Designing a nanobody against a single-stranded DNA-binding protein

Our target is a single-stranded DNA-binding protein from Nocardioidaceae.

Target sequence: MPIIICFEGRLATEPELIKTPNTDTSVCEAVVMVNHRKKAGEEWVDADATRYEIKAWKRRAEALAARTIGDSIVVIGHVETTSWETDNGTKRYRDTVVVDAIGQTLTT

Starting nanobody, numbered sequentially rather than by an antibody scheme: QVQLQESGGGLVQAGGSLRLSCAASGNTISTLEMGWYRQAPGKEREFVAGIIGIYTKYADSVKGRFTISRDNAKNTVYLQMNSLKPEDTAVYYCAAERAVSGERYWGQGTQVTVSS

Predicted structure:
């Protein structure tokens, strides 16, 4: 069962477009930050942002690559996890959101 | 493929200031998460500060004293270190990390020595 996720956020990195050496398949990678606010007494203040690593393929990769840092986007995707072992034997995990649909936020 | 070169280290008295620079090549820093780490003699390398876009993060031991910043036009990251203490003595390393792969690149390090 895939983990489906939907969020609105801002690009925190310039999208990096990469082409595979054996095909014309494009992949684009970026970080999206989702800002939050929380109530502190009578005021609303910023809370820690949520960081998502996103990856888009093919036409979606080219669409993402045309965006720039600070752009507001909506992402619908599914989570994929990779893992590896560091030199000292520590296992590391990385979750990536693979984009299924992406759009530009109309309101900001 | 990303190459990082630190500079700006040296000897400074406690309470003093230094600014470290990290010049990057092989990739624009705007596609990367950038950071500073340090390693004191006999200790493990520890996180100092990180920057991604407009977002910054600091180790508790340096909050309020150190400021990370970047200049995309010069492809350079800075660490402004104020109110230096002897315990800040370490080799300082610049680091870059790719968004998805998590591949991390290290500079050669620059020595910072804070005398009491």
């Amino acid at each position: 069962m895939p983990i489906i996720i939907c969020f609105e956020g801002r690009l925190a990195t310039e999208p990096e477009l990469i082409k595979t050496p054996n095909t014309d398949t494009s992949v684009c990678e970026a970080v999206v930050m989702v800002n939050h606010r929380k109530k502190a007494g009578e005021e609303w203040v910023d809370a820690d942002a949520t960081r998502y690593e996103i990856k888009a393929w093919k036409r979606r990769a080219e669409a993402l690559a045309a965006r720039t840092i600070g752009d507001s986007i909506v992402v619908i995707g599914h989570v994929e996890t990779t893992s590896w072992e560091t030199d000292n034997g520590t296992k590391r995990y990385r979750d990536t959101v693979v984009v299924d649909a992406i759009g530009q936020t109309l309101t900001t | 493929q990303v190459q990082l070169q630190e500079s700006g280290g040296g000897l400074v008295q406690a309470g003093g200031s230094l600014r470290l620079s990290c010049a990057a090549s092989g990739n624009t820093i705007s596609t990367l998460e950038m950071g500073w780490y340090r390693q004191a003699p006999g200790k493990e390398r520890e996180f100092v500060a990180g920057i991604i876009g407009i977002y910054t993060k600091y180790a508790d031991s340096v909050k309020g004293r150190f400021t990370i910043s970047r200049d995309n036009a010069k492809n350079t990251v800075y660490l402004q270190m104020n109110s230096l203490k002897p315990e800040d003595t370490a080799v300082y390393y610049c680091a870059a990390e790719r968004a998805v792969s998590g591949e991390r690149y290290w500079g050669q390090g620059t020595q910072v020595t804070v005398s009491s």

Every structure and effect here is a computed prediction, unconfirmed by experiment.

The first mutant changes the binder's Thr31 to Leu and Val100 to Phe, and it ranks higher than the start. In CDR1, leucine rests against target Glu14 and Glu16, as threonine does. In CDR3, valine touches target Glu29 and Thr96, while phenylalanine also reaches Ala30, Glu53 and Ile54, and its backbone hydrogen-bonds to Glu53 and Arg94. This broader fit may outweigh the loss of a salt bridge between binder Glu97 and target Arg94, though either change could be responsible. Both stay in the incumbent, our best design so far.

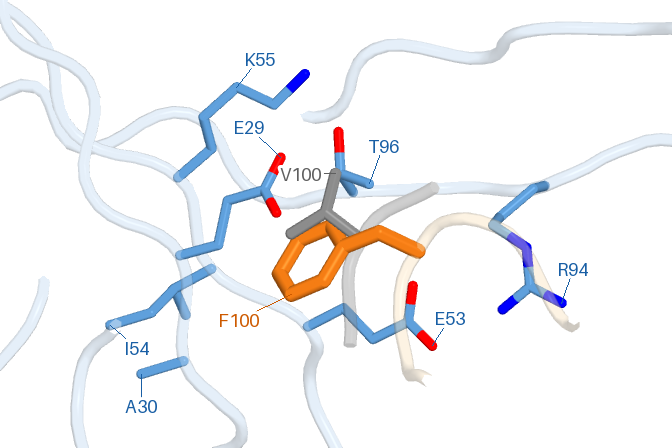
Val100 to Phe, with the old side chain gray, the new one orange, and target residues including Glu29, Glu53 and Ile54 blue. In every panel, a dashed line is a polar contact in that particular model; only those that persist from model to model count as bonds in the text.

Next come Ser30 to Thr and Tyr55 to Trp, which together are expected to enhance affinity. Position 30 keeps its main-chain hydrogen bond with target Glu14. In CDR2, tryptophan preserves tyrosine's contact with target Met33 and hydrogen bond to Asn35, while trading Ala49 for Arg10 and Ala12. The larger ring plausibly covers this patch better, although its effect is not isolated. We carry both forward.

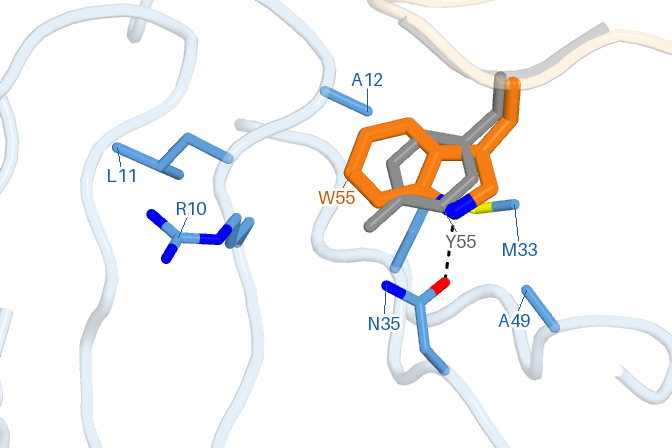
Tyr55 to Trp, beside target Arg10, Ala12, Met33 and Asn35.

With Thr30 to Arg and Phe100 to Met, the mutant ranks lower. Arginine adds a salt bridge to target Glu14, a hydrogen bond to Thr68 and contact with Ile69. Methionine, however, gives up the ring's contacts with target Ala30, Ile54 and Lys55. Perhaps a flexible chain in place of a flat ring costs more than arginine earns. The incumbent stands.

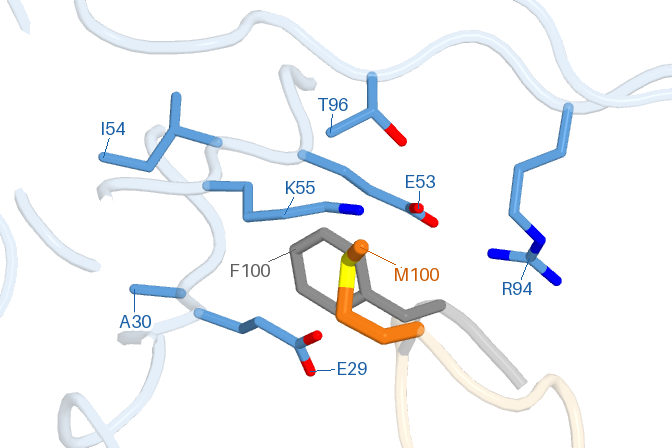
Phe100 to Met, among target Glu29, Ala30, Glu53 and Ile54.

Phe100 to Asn, on its own, is expected to reduce affinity sharply. The nanobody can no longer be placed reliably on the target. A small polar amide probably cannot replace a ring spread across target Ala30, Ile54 and their neighbors, so phenylalanine stays.

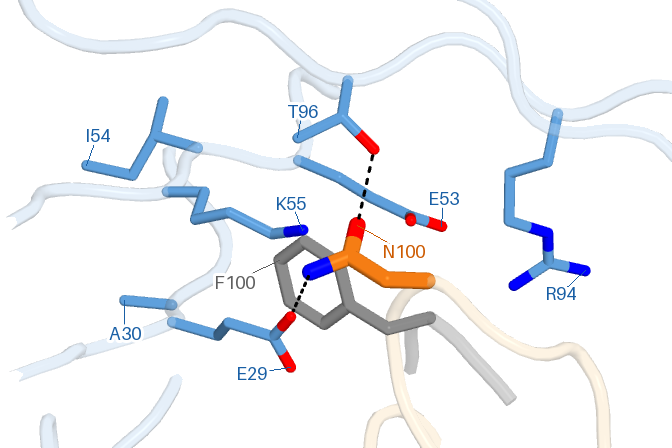
Phe100 to Asn, with target Ala30, Glu53, Ile54 and Thr96.

One position back, Ala99 to Pro is computed to be favorable. Alanine lies against target Glu53, whereas proline meets the hydrophobic Val31, and binder Phe100 lets go of target Lys55. Proline restricts the backbone, so it may steady CDR3 as well as give Val31 a nonpolar partner. This change earns the credit alone and joins the incumbent.

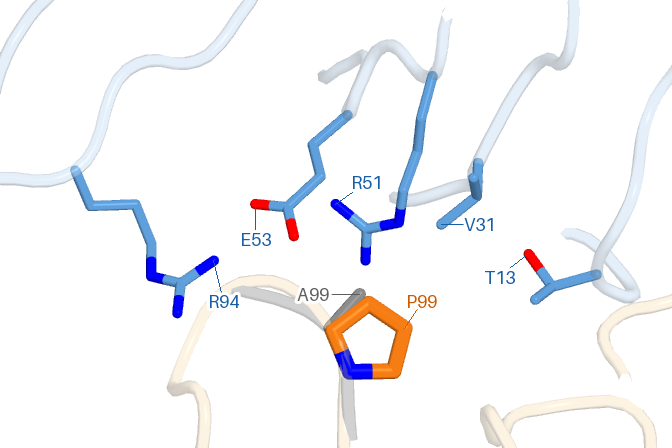
Ala99 to Pro, near target Thr13, Val31 and Glu53.

Now we take Leu31 to Thr and Phe100 to Ala, and the result is expected to be a much weaker binder. Threonine only grazes the target glutamates that leucine leans on. Alanine still reaches target Glu29 and Arg94 but loses Ala30, Glu53, Ile54 and Thr96. Binder Glu97 regains its salt bridge to target Arg94, apparently too little to repay the lost packing.

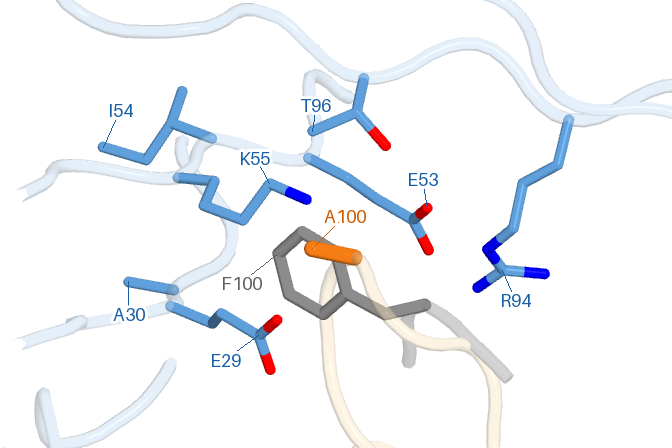
Phe100 to Ala, facing target Glu29, Glu53, Ile54 and Arg94.

Glu97 to Arg with Phe100 to Pro ranks far lower, and no dependable binding arrangement emerges. In the incumbent, Glu97 only brushes target Arg94, which an arginine might repel. Proline at 100 removes both the aromatic ring and the backbone's hydrogen-bond donor. Either change could do harm.

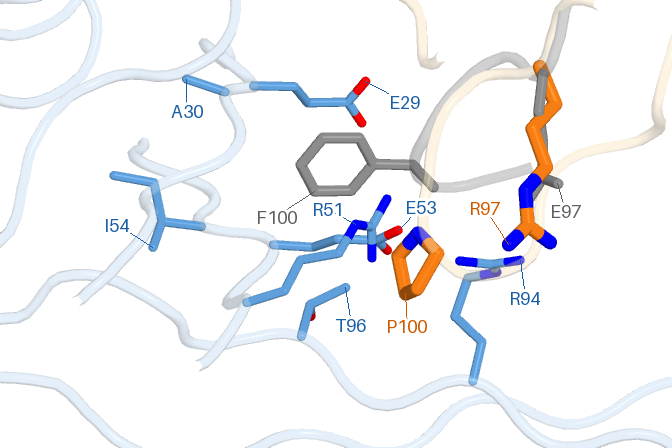
Phe100 to Pro and Glu97 to Arg, overlaid on the earlier design's pose beside target Arg51, Glu53 and Arg94.

The combination of Thr30 to Asn, Leu32 to Gln, Glu33 to Asp and Pro99 to Glu is computed to be strongly unfavorable. The modelled complex is too uncertain to read, so we reason from the incumbent. There, binder Glu33 forms a salt bridge with target Arg51, which the shorter aspartate may struggle to reach. Glutamate at 99 would also put a charge against target Val31, near the acidic Glu53.

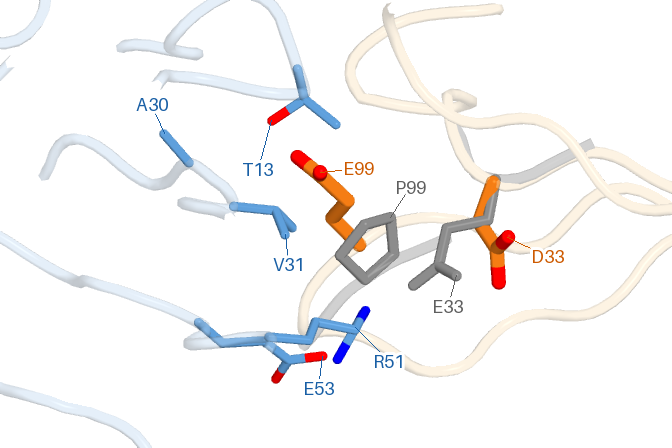
Glu33 to Asp and Pro99 to Glu, superimposed on the earlier design's pose with target Val31, Arg51 and Glu53.

Another mutant brings Thr30 to Ile, Glu33 to Gln, Trp55 to Phe and Phe100 to Arg, and it ranks much lower. Its position on the target is unresolved. Glutamine lacks the charge that pairs with target Arg51, phenylalanine offers target Asn35 no side-chain hydrogen bond, and arginine brings positive charge near target Lys55 and Arg94. We cannot apportion the blame.

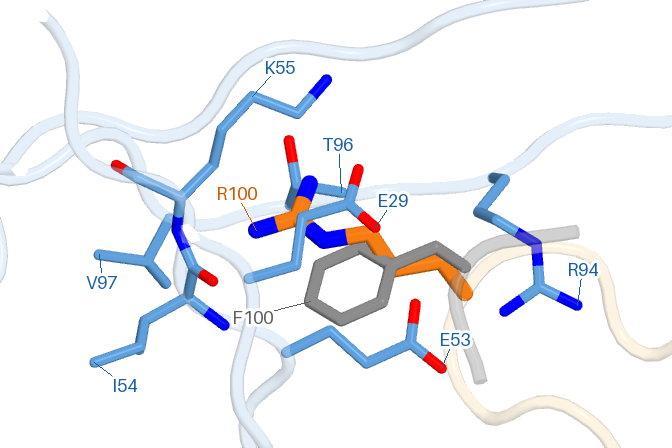
Phe100 to Arg, laid over the earlier design's pose among target Glu29, Glu53, Lys55 and Arg94.

Arg98 to Thr and Ser101 to Ala are expected to reduce affinity greatly. Arg98 forms a salt bridge with target Glu16, whereas the short, neutral threonine finds no lasting partner. Position 101 skims target Arg94 either way. Binder Pro99 gains a backbone hydrogen bond to that arginine, but Phe100 loses its bond to target Glu53 and its contact with Thr96. The salt bridge may therefore help seat the whole loop.

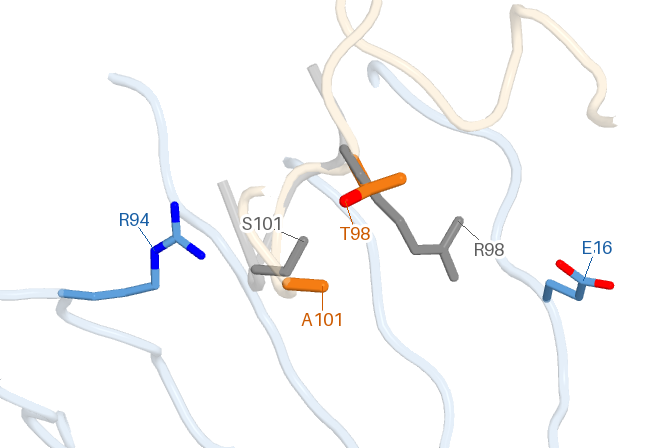
Arg98 to Thr and Ser101 to Ala, with target Glu16 and Arg94.

When we change Arg98 to Tyr and Pro99 to Trp, the design again ranks far lower. No trustworthy complex is predicted. Tyrosine cannot supply the charge that target Glu16 pairs with, and tryptophan may be too bulky for proline's place against target Val31.

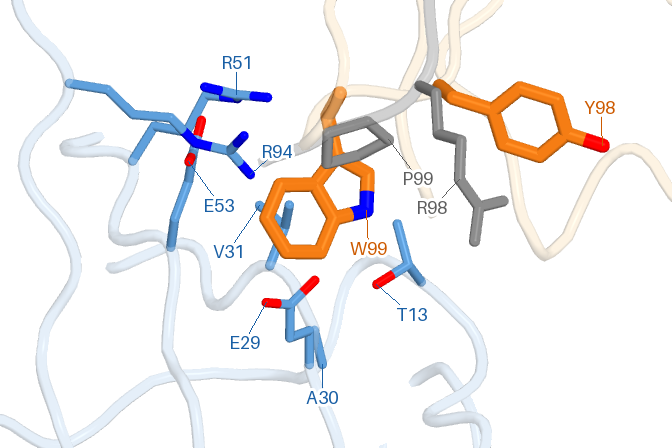
Pro99 to Trp and Arg98 to Tyr, near target Thr13, Val31 and Glu53.

Over in CDR1, Thr28 to Arg is computed to be roughly neutral. Threonine has no consistent contact, while arginine forms a salt bridge with target Glu14, and binder Thr30 gains a hydrogen bond to the same residue. Such a pairing may only just repay the cost of shedding water and ordering a long side chain. The incumbent keeps Thr28.

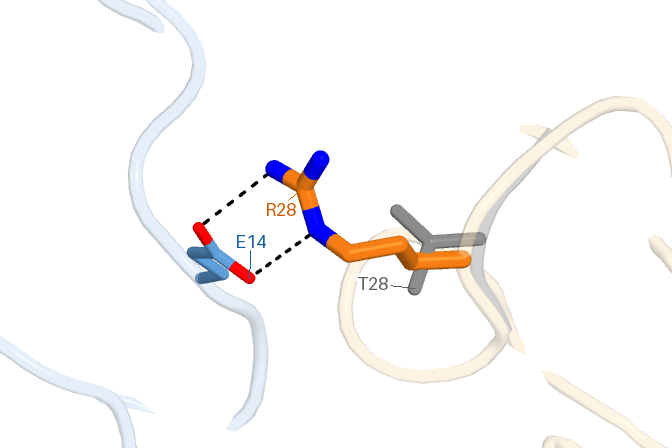
Thr28 to Arg, beside target Glu14.

Leu31 to Pro, Gly53 to Ile, Arg98 to Gly and Gly102 to Ser give what is expected to be a far weaker binder. It has no convincing placement on the target. In the incumbent, Gly53 hydrogen-bonds to target Ala12, backbone to backbone, a close approach that isoleucine could obstruct. Glycine at 98 also forfeits the salt bridge to target Glu16, and proline may distort CDR1.

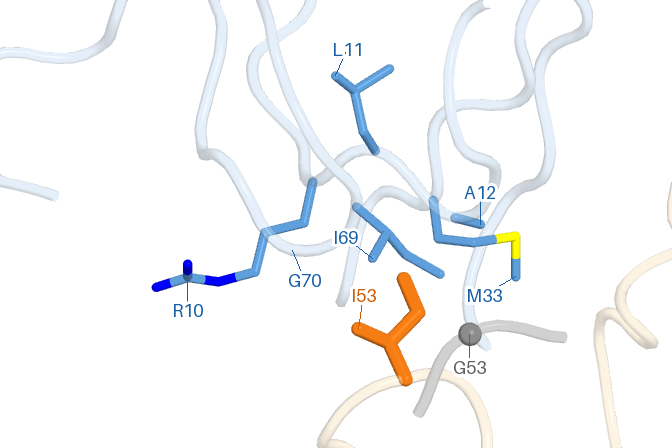
Gly53 to Ile, with target Arg10, Leu11, Ala12 and Met33.

The pair Thr30 to Gln and Leu31 to Trp is computed to be highly unfavorable. Yet position 30 keeps its backbone bond to target Glu14, and tryptophan lies against Glu14 and Glu16, as leucine does. The contacts do not explain this drop.

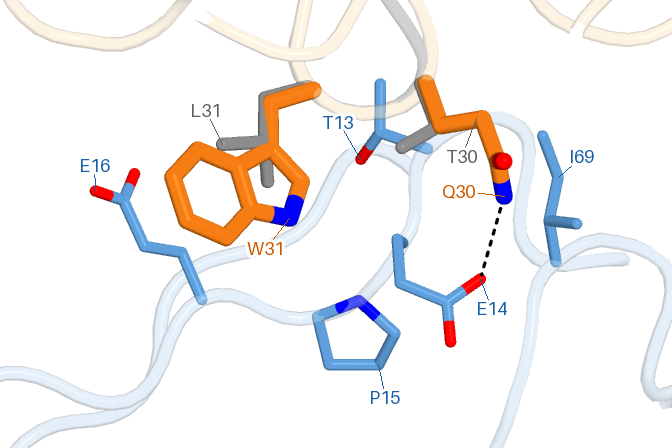
Leu31 to Trp and Thr30 to Gln, alongside target Glu14, Glu16 and Ile69.

Thr30 to Asp with Arg98 to Thr ranks far below the incumbent. Aspartate holds the backbone bond but sets a negative charge beside target Glu14. Threonine again loses the salt bridge to target Glu16, and binder Phe100 again slips off target Thr96. Both changes make the binder more negative, which probably suits this acidic stretch poorly.

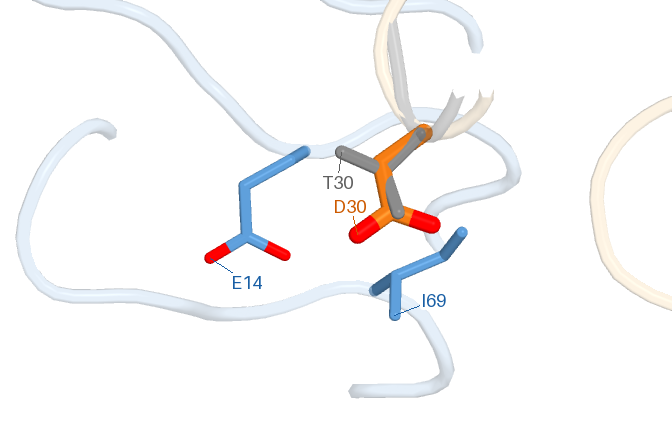
Thr30 to Asp, near target Glu14 and Ile69.

Now consider Leu32 to Tyr, Arg98 to Lys, Ser101 to Thr and Arg104 to Met, a mutant expected to be a stronger binder. Lysine preserves the salt bridge to target Glu16. Positions 32 and 101 still only graze target Thr13 and Arg94, respectively, and 104 has no stable partner before or after. Binder Thr30 newly meets target Ile69, hinting at a subtle adjustment of fit, but the contacts single out no cause. All four changes enter the incumbent.

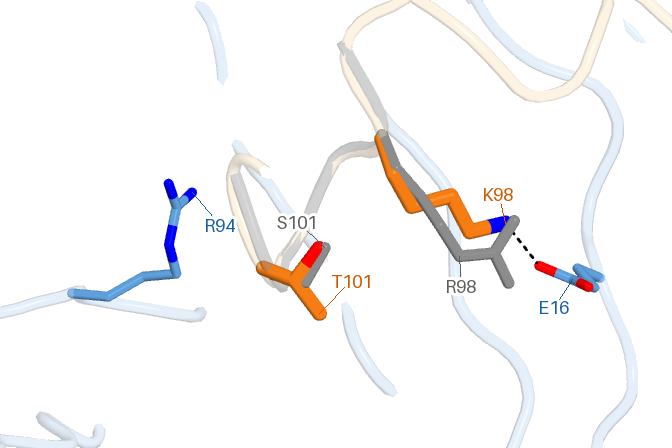
Arg98 to Lys and Ser101 to Thr, with target Glu16 and Arg94.

From there, Lys98 to Arg and Phe100 to Ser are expected to reduce affinity substantially. Arginine maintains the salt bridge to target Glu16, as in earlier incumbents, so suspicion falls mainly on serine. It touches and hydrogen-bonds to target Glu29 but abandons Ala30, Glu53, Ile54 and Thr96. A polar bond seems a poor exchange for the ring's surface.

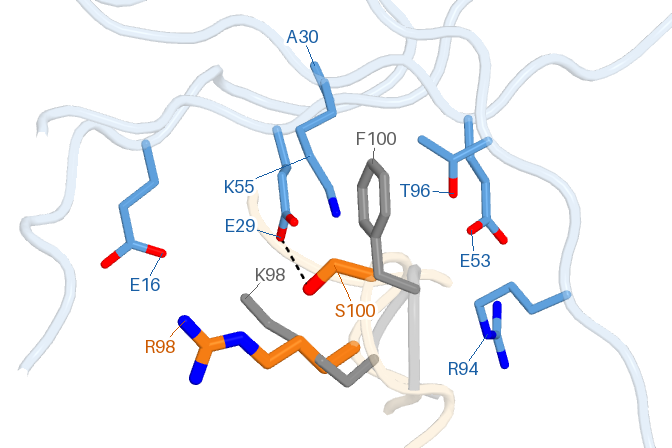
Phe100 to Ser and Lys98 to Arg, among target Glu16, Glu29, Glu53 and Thr96.

With Thr30 to Ile, Leu31 to Met, Trp55 to Phe and Pro99 to Gly, the mutant ranks much lower. How it would sit on the target is unclear. Phenylalanine would offer less surface around target Met33 and no side-chain bond to Asn35, while glycine would loosen CDR3 and remove the side chain that meets target Val31. None of these changes is kept.

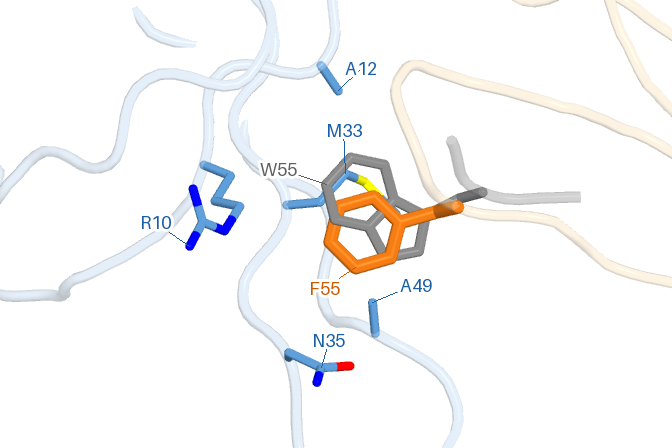
Trp55 to Phe, beside target Arg10, Ala12, Met33 and Asn35.

The best design overall thus differs from the start by carrying Thr30, Leu31, Tyr32, Trp55, Lys98, Pro99, Phe100, Thr101 and Met104. It ranks far higher than the starting nanobody, and its interface is predicted with confidence.

Final sequence: QVQLQESGGGLVQAGGSLRLSCAASGNTITLYEMGWYRQAPGKEREFVAGIIGIWTKYADSVKGRFTISRDNAKNTVYLQMNSLKPEDTAVYYCAAEKPFTGEMYWGQGTQVTVSS

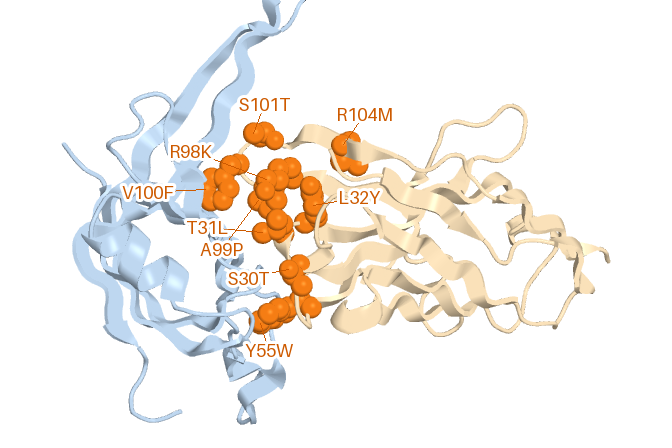
The whole final complex, with the target pale blue, the binder pale orange, and side chains that differ from the start as orange spheres.

So what does this target want? The predictions most clearly favor phenylalanine at binder position 100, spread over target Glu29, Ala30, Glu53, Ile54 and Thr96. Beside it they favor proline at 99 against target Val31, and a long, positive side chain at 98, lysine or arginine, for target Glu16.

The evidence elsewhere is less direct. The favored designs have tryptophan at 55 over target Met33 and Asn35, glutamate at 33 for target Arg51, and leucine at 31 against target Glu14 and Glu16. Binder Thr30 and Gly53 make backbone hydrogen bonds to target Glu14 and Ala12, respectively. Binder Ile52, never varied, covers target Ala12, Thr13 and Val31.

The predictions argue against giving up the ring at 100 or the charge at 98. From combined changes, they also suggest caution with bulk at 31 or 53 and with acidic residues at 30 or 99. An extra salt bridge to target Glu14 brings no clear computed gain, so what they favor is broad, close packing with the existing charge pairs intact.